Mutating a nanobody against a putative viral acyltransferase

The target is a putative viral acyltransferase: MIIKVPEKDLHIIWNEVEPLIKKALDDCYTSDDILKGLIKNNFQLFISWNNKVESAVVTEVAQYPQKKVCRYFLAGGSNMNNWLEPIQQEIEKFAKLNQCQSIEVAGRKGWARKLKGYEQKIYLFSKEI

The starting nanobody, numbered sequentially rather than by an antibody scheme: QVQLVESGGGLVQAGGSLRLSCAASGLTFSDYLMGWFRQAPGKEREFVAAIFSSGIALYADSVKGRFTISRDNSKNTQYLQMNSLKPEDTAVYYCAAATKLSLSDSEGWDYWGQGTQVTVSS

Here is the predicted structure of the unmutated complex.
Amino acid sequence: MIIKVPEKDLHIIWNEVEPLIKKALDDCYTSDDILKGLIKNNFQLFISWNNKVESAVVTEVAQYPQKKVCRYFLAGGSNMNNWLEPIQQEIEKFAKLNQCQSIEVAGRKGWARKLKGYEQKIYLFSKEI
Amino acid sequence: QVQLVESGGGLVQAGGSLRLSCAASGLTFSDYLMGWFRQAPGKEREFVAAIFSSGIALYADSVKGRFTISRDNSKNTQYLQMNSLKPEDTAVYYCAAATKLSLSDSEGWDYWGQGTQVTVSS
């Protein structure tokens, strides 16, 4: 079962969600930063439920001047084959309801390669200064 | 002094319906996950349904499509509408409340009612 978690229910579910997304964090975010963003509605939280929380996916709606997109920001979990397709369907439904024209992946390792119909568009390069 | 008080149990024929209620006191109801468990004689207590403060509901596979959980936060009350009842639904039904969703069965739930008997005859 896939659930989009409202901010008012976050305190109930967070102890089950945090370990799943913590492994996907980079040095730009802590789990507390993600929680704060969820409370402020800057992010959305989708979970898969099968007698436990099996996965958590954090999304962000980004408004560019000419395009509105929904992006997969973070994803974590186990048993990906059980939840990947159903959770994509719910995120796509949410994105359509929010007038998003496309869905993009924020460069997450591994699991993003299993998303059908996605094209690689850009590379991100960085240099320490 | 949290209290959870179930009502609405009884005897019903197979294919029939019952509605259980659970009135809560001594807690801030809107902060809690509310739920129902059941225990048949000689069996372990099993999860039936849960409902978040938002109204999002979770169901055990054995009751999905037949049972509907709901809550009224203004009345501090949750409900379990049980339709298309079967003899295997016969059990004591327990109201429960939790501040956190737990992977443990009953161990993760903070408060429990006394239970109400549901008996489904063929």

Every structure and every effect on binding described here is predicted by a model, not measured.

1. The first round changes Y to H at position 32 in CDR1 and S to M at position 54 in CDR2. Y32 only grazes the target's I12, while S54 rests against target P6 and hydrogen-bonds to D9. The pair ranks worse than the starting design. The model cannot place this variant reliably, and neither mutation can be blamed alone.

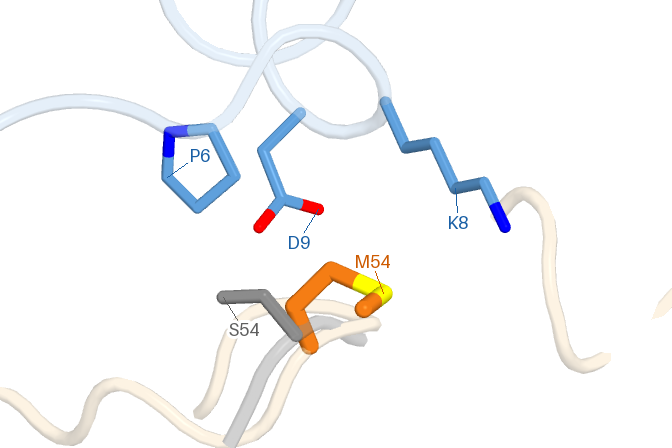
S to M at position 54, with the old side chain in gray, the new one in orange, and target P6, K8 and D9 in blue. Dashes in these pictures mark polar contacts in a single prediction; only those that persist from model to model count as bonds in the text.

2. Next, S to Q at position 54 comes with K to Q at position 100, a CDR3 residue lying against target N15. The result is a predicted loss. No dependable binding pose emerges to show which change matters.

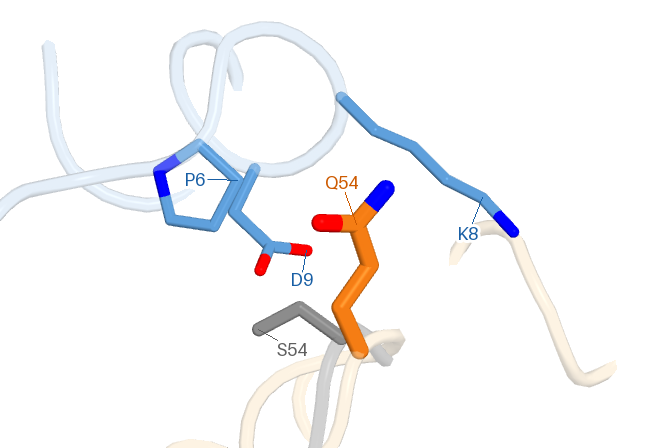
S to Q at position 54, beside target P6, K8 and D9.

3. A single mutation, S to Y at position 54, replaces the serine that meets target P6 and D9. The calculation disfavors it and leaves the pose uncertain. An aromatic ring may be too bulky for the space.

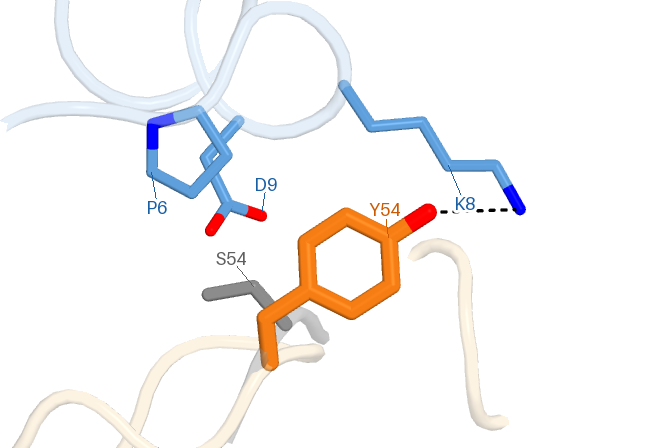
S to Y at position 54, with target P6, K8 and D9.

4. S to Q at position 54 now appears alone, removing the hydroxyl next to target D9. It is predicted to impair binding, again without a settled pose. Glutamine can form hydrogen bonds too, so polarity is apparently not enough, and the serine's short reach probably matters.

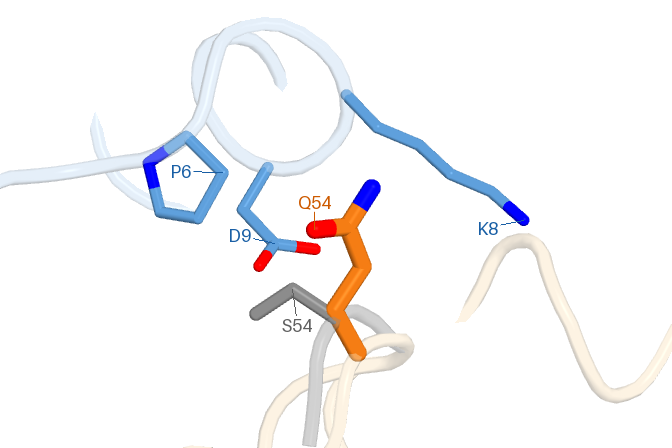
S to Q at position 54, near target P6, K8 and D9.

5. Neighbors in CDR2 change together: F to L at position 52 and S to P at position 53. F52 lies against target D9 and I12, and S53 only brushes target K8 and D9. This brings a large predicted gain, and both mutations enter the running best. L52 keeps the phenylalanine's partners, while P53 now leans on target I12. Proline may stiffen the loop and add hydrophobic contact, and leucine may fit more easily, but their contributions cannot be separated.

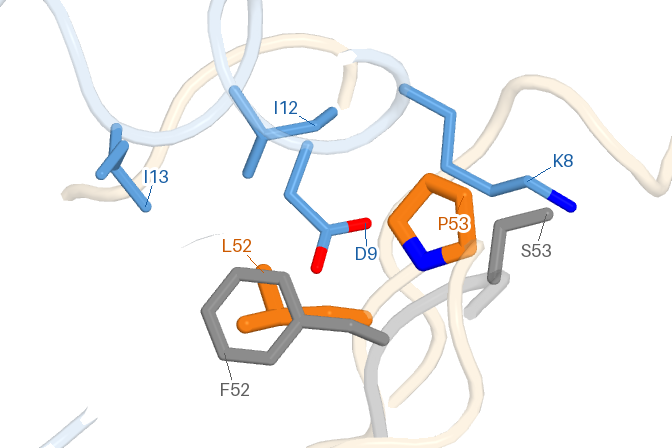
F to L at position 52 and S to P at position 53, with target K8, D9, I12 and I13.

6. The mutation here is S to N at position 54. In the running best, this serine touches target P6 and K8 and hydrogen-bonds to D9 through both backbone and side chain. By the model, the variant is far less likely to bind, and it has no trustworthy pose. Even a modestly larger polar group seems to upset that close arrangement.

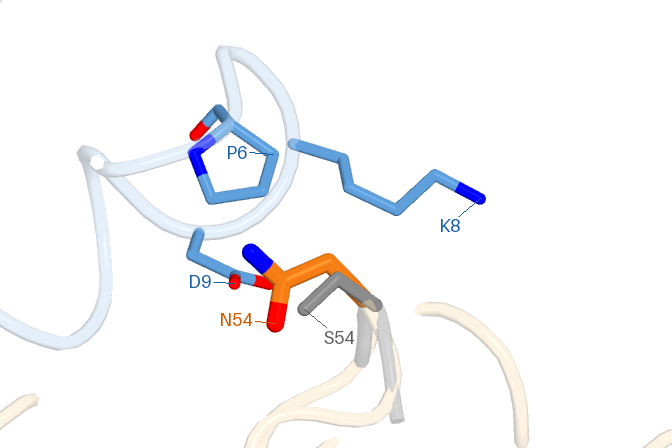
S to N at position 54, overlaid on the earlier design's pose with target P6, K8 and D9.

7. P to Y at position 53 replaces the proline resting on target I12. The variant ranks worse. Y53 contacts target K8 and I12, its backbone bonds to D9, and the binder's L58 reaches target M1. However, the backbone hydrogen bond between binder L101 and target I12 disappears, suggesting that the ring is accommodated at the expense of CDR3.

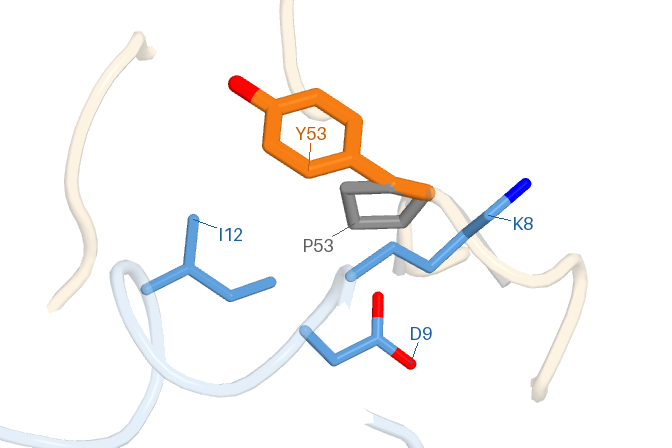
P to Y at position 53, alongside target K8, D9 and I12.

8. In CDR3, L to A at position 103 trims a side chain that sits against target W49. This is predicted to improve binding and is carried forward. The backbone of A103 hydrogen-bonds to target E16, perhaps because the smaller residue lets the loop settle closer.

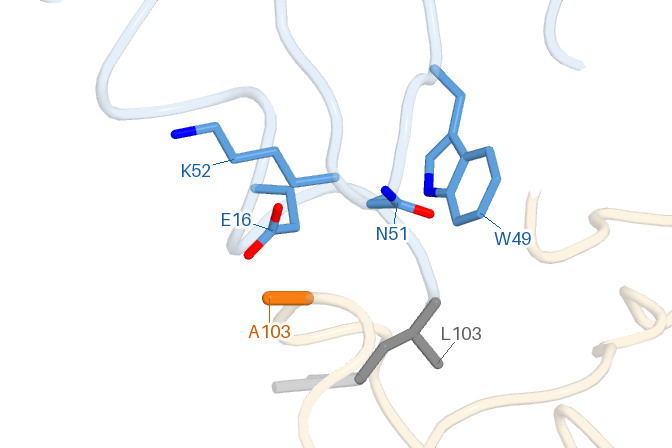
L to A at position 103, among target E16, W49, N51 and K52.

9. L to Y at position 101 alters a CDR3 residue that contacts target I12 and I13 and bonds backbone to backbone with I12. A large predicted loss follows. Y101 keeps those interactions and adds target W49, but binder L52 loses target I12, and A103 loses its bond to target E16. In this background, the ring may push other parts of the binder out of place.

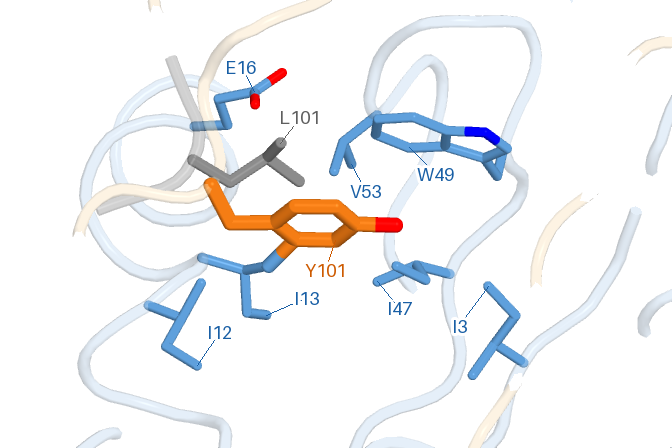
L to Y at position 101, with target residues including I12, I13, E16 and W49.

10. L to R at position 52 puts a positive charge where leucine meets target D9 and I12. The calculation strongly disfavors it and finds no convincing pose. Although a salt bridge to D9 looks plausible, a long charged chain probably suits the hydrophobic surface around I12 poorly.

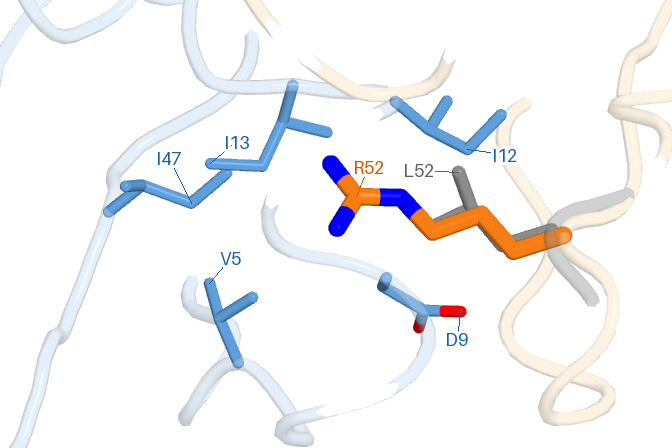
L to R at position 52, overlaid on the earlier design's pose near target D9, I12 and I13.

11. D to R at position 105 reverses the charge of a CDR3 residue with no lasting contact to the target. The variant ranks better and becomes the running best. R105 finds no stable partner either, though binder L101 now reaches target W49. An indirect effect on loop shape or overall charge is possible, but the contacts do not settle it.

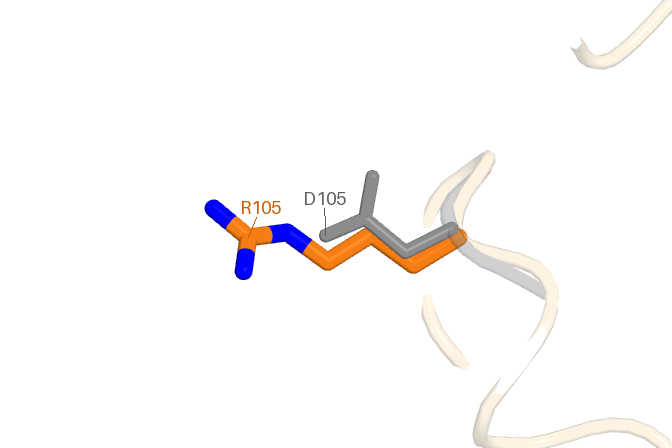
D to R at position 105, with no target residue near enough to draw.

12. S to G at position 104 removes the side chain of a CDR3 residue whose backbone bonds to that of target N51. Predicted binding is about the same, so the serine stays. G104 only skims target W49 and N51, which suggests the lost bond is dispensable.

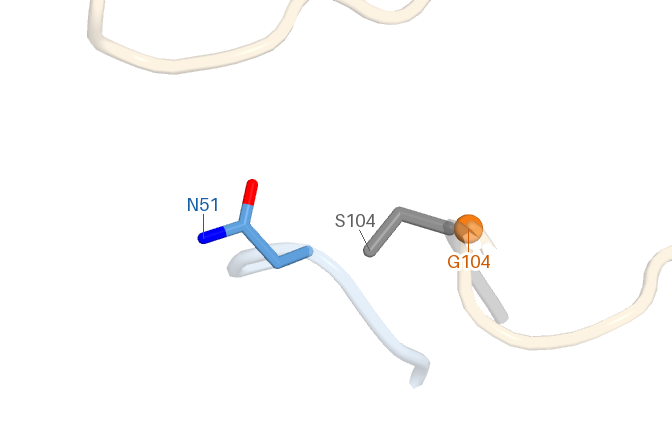
S to G at position 104, next to target N51.

13. L to I at position 101 reshapes a side chain now nestled against target I12, I13, E16 and W49. The ranking hardly moves, and leucine is retained. I101 keeps the backbone bond to target I12, loses W49 and gains a backbone hydrogen bond to N15, possibly an even trade.

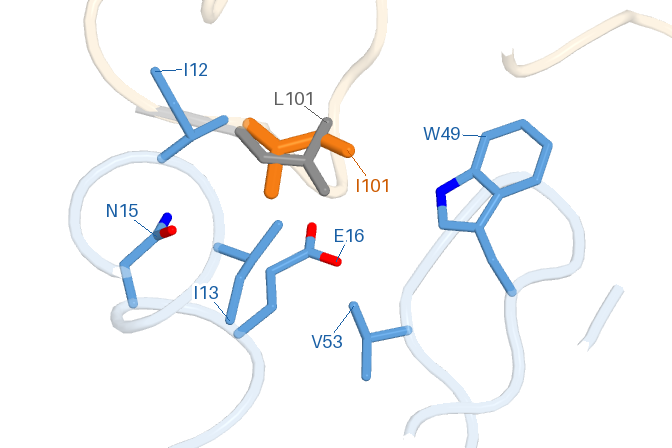
L to I at position 101, with target I12, I13, N15, E16, W49 and V53.

14. This round combines L to Y at position 101 with S to G at position 104, changing the leucine between target I12 and W49 and the serine bonded to target N51. The pair ranks about level with the running best and is not adopted. Y101 gives up target I13 but adds hydrogen bonds to N15, W49 and the N51 backbone, while G104 scarcely meets N51. Glycine may give the ring room it lacks in round 9, although binder R105 is also new since then and could contribute.

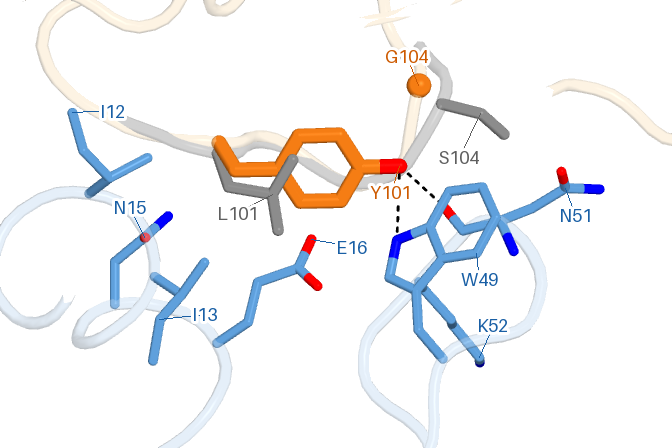
L to Y at position 101 and S to G at position 104, with target residues including I12, N15, W49 and N51.

15. S to I at position 54 puts a branched hydrophobic group in place of the serine that touches target P6 and K8 and bonds to D9. It ranks far worse, and the model cannot settle on a complex. Isoleucine has no hydroxyl for D9 and, like the other replacements here, is probably too large.

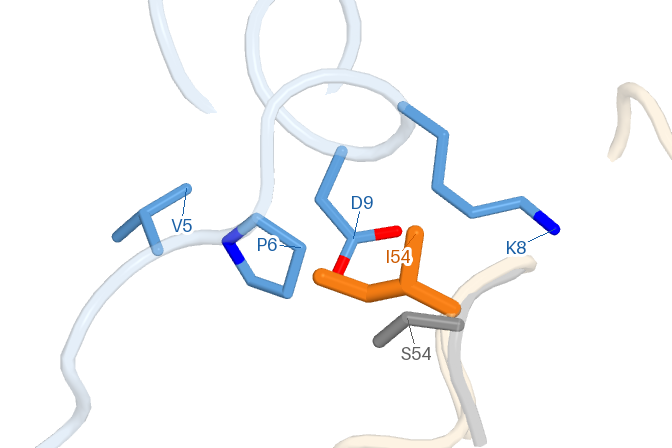
S to I at position 54, overlaid on the earlier design's pose with target V5, P6, K8 and D9.

16. L to V at position 101 shortens the side chain contacting target I12, I13, E16 and W49. The model rates binding as less likely. V101 loses target W49 and gains a backbone bond to N15, just as isoleucine does without penalty, so the contacts alone do not explain the result. Valine may simply fill the space less well.

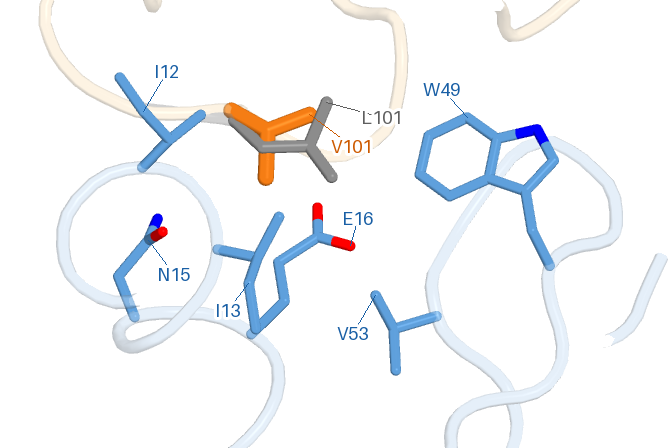
L to V at position 101, with target I12, I13, N15, E16, W49 and V53.

17. Y to F at position 32 is paired with S to H at position 104. Y32 lightly brushes target I12, and S104 has its backbone bond to target N51. Predicted binding is essentially unchanged, so the running best stands. F32 stays peripheral, H104 only grazes target N51, and binder L101 loses target W49, suggesting some tolerance on this side of the interface.

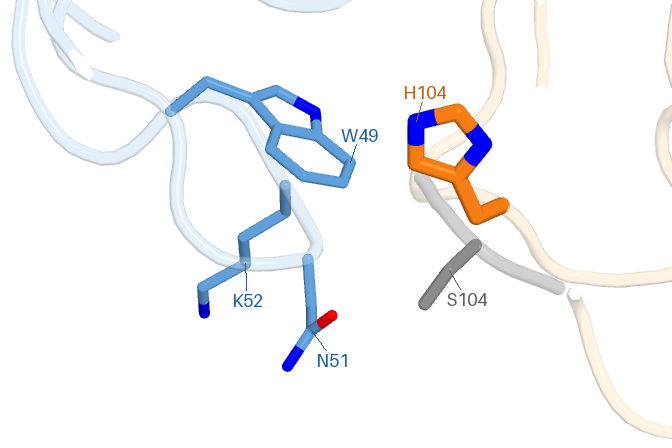
S to H at position 104, beside target W49, N51 and K52.

The best design overall comes from round 11 and ranks far better than the start, with a confidently predicted interface. It carries F to L at position 52, S to P at position 53, L to A at position 103 and D to R at position 105.

Its sequence: QVQLVESGGGLVQAGGSLRLSCAASGLTFSDYLMGWFRQAPGKEREFVAAILPSGIALYADSVKGRFTISRDNSKNTQYLQMNSLKPEDTAVYYCAAATKLSASRSEGWDYWGQGTQVTVSS

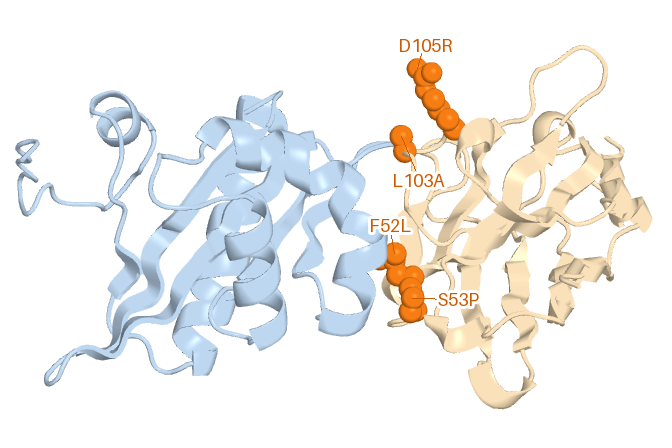
The whole final complex, with the target in pale blue, the binder in pale orange, and side chains that differ from the start as orange spheres.

The predictions favor a binder that surrounds target I12 with moderately sized hydrophobic residues, here L33, L52, P53 and L101. Binder I56 covers target I3 and P6, while binder F47 and L58 lie against target W49. Position 54 is best left as serine, small and hydrogen-bonded to target D9.

In CDR3, the model favors leucine or isoleucine at 101 with its backbone bonded to target I12, alanine over leucine at 103 near target E16, and arginine over aspartate at 105. Position 104 is tolerant. The changes to avoid, by these predictions, are larger side chains at 54, arginine at 52, tyrosine at 53 and valine at 101. Tyrosine at 101 depends on the surrounding loop and at best breaks even.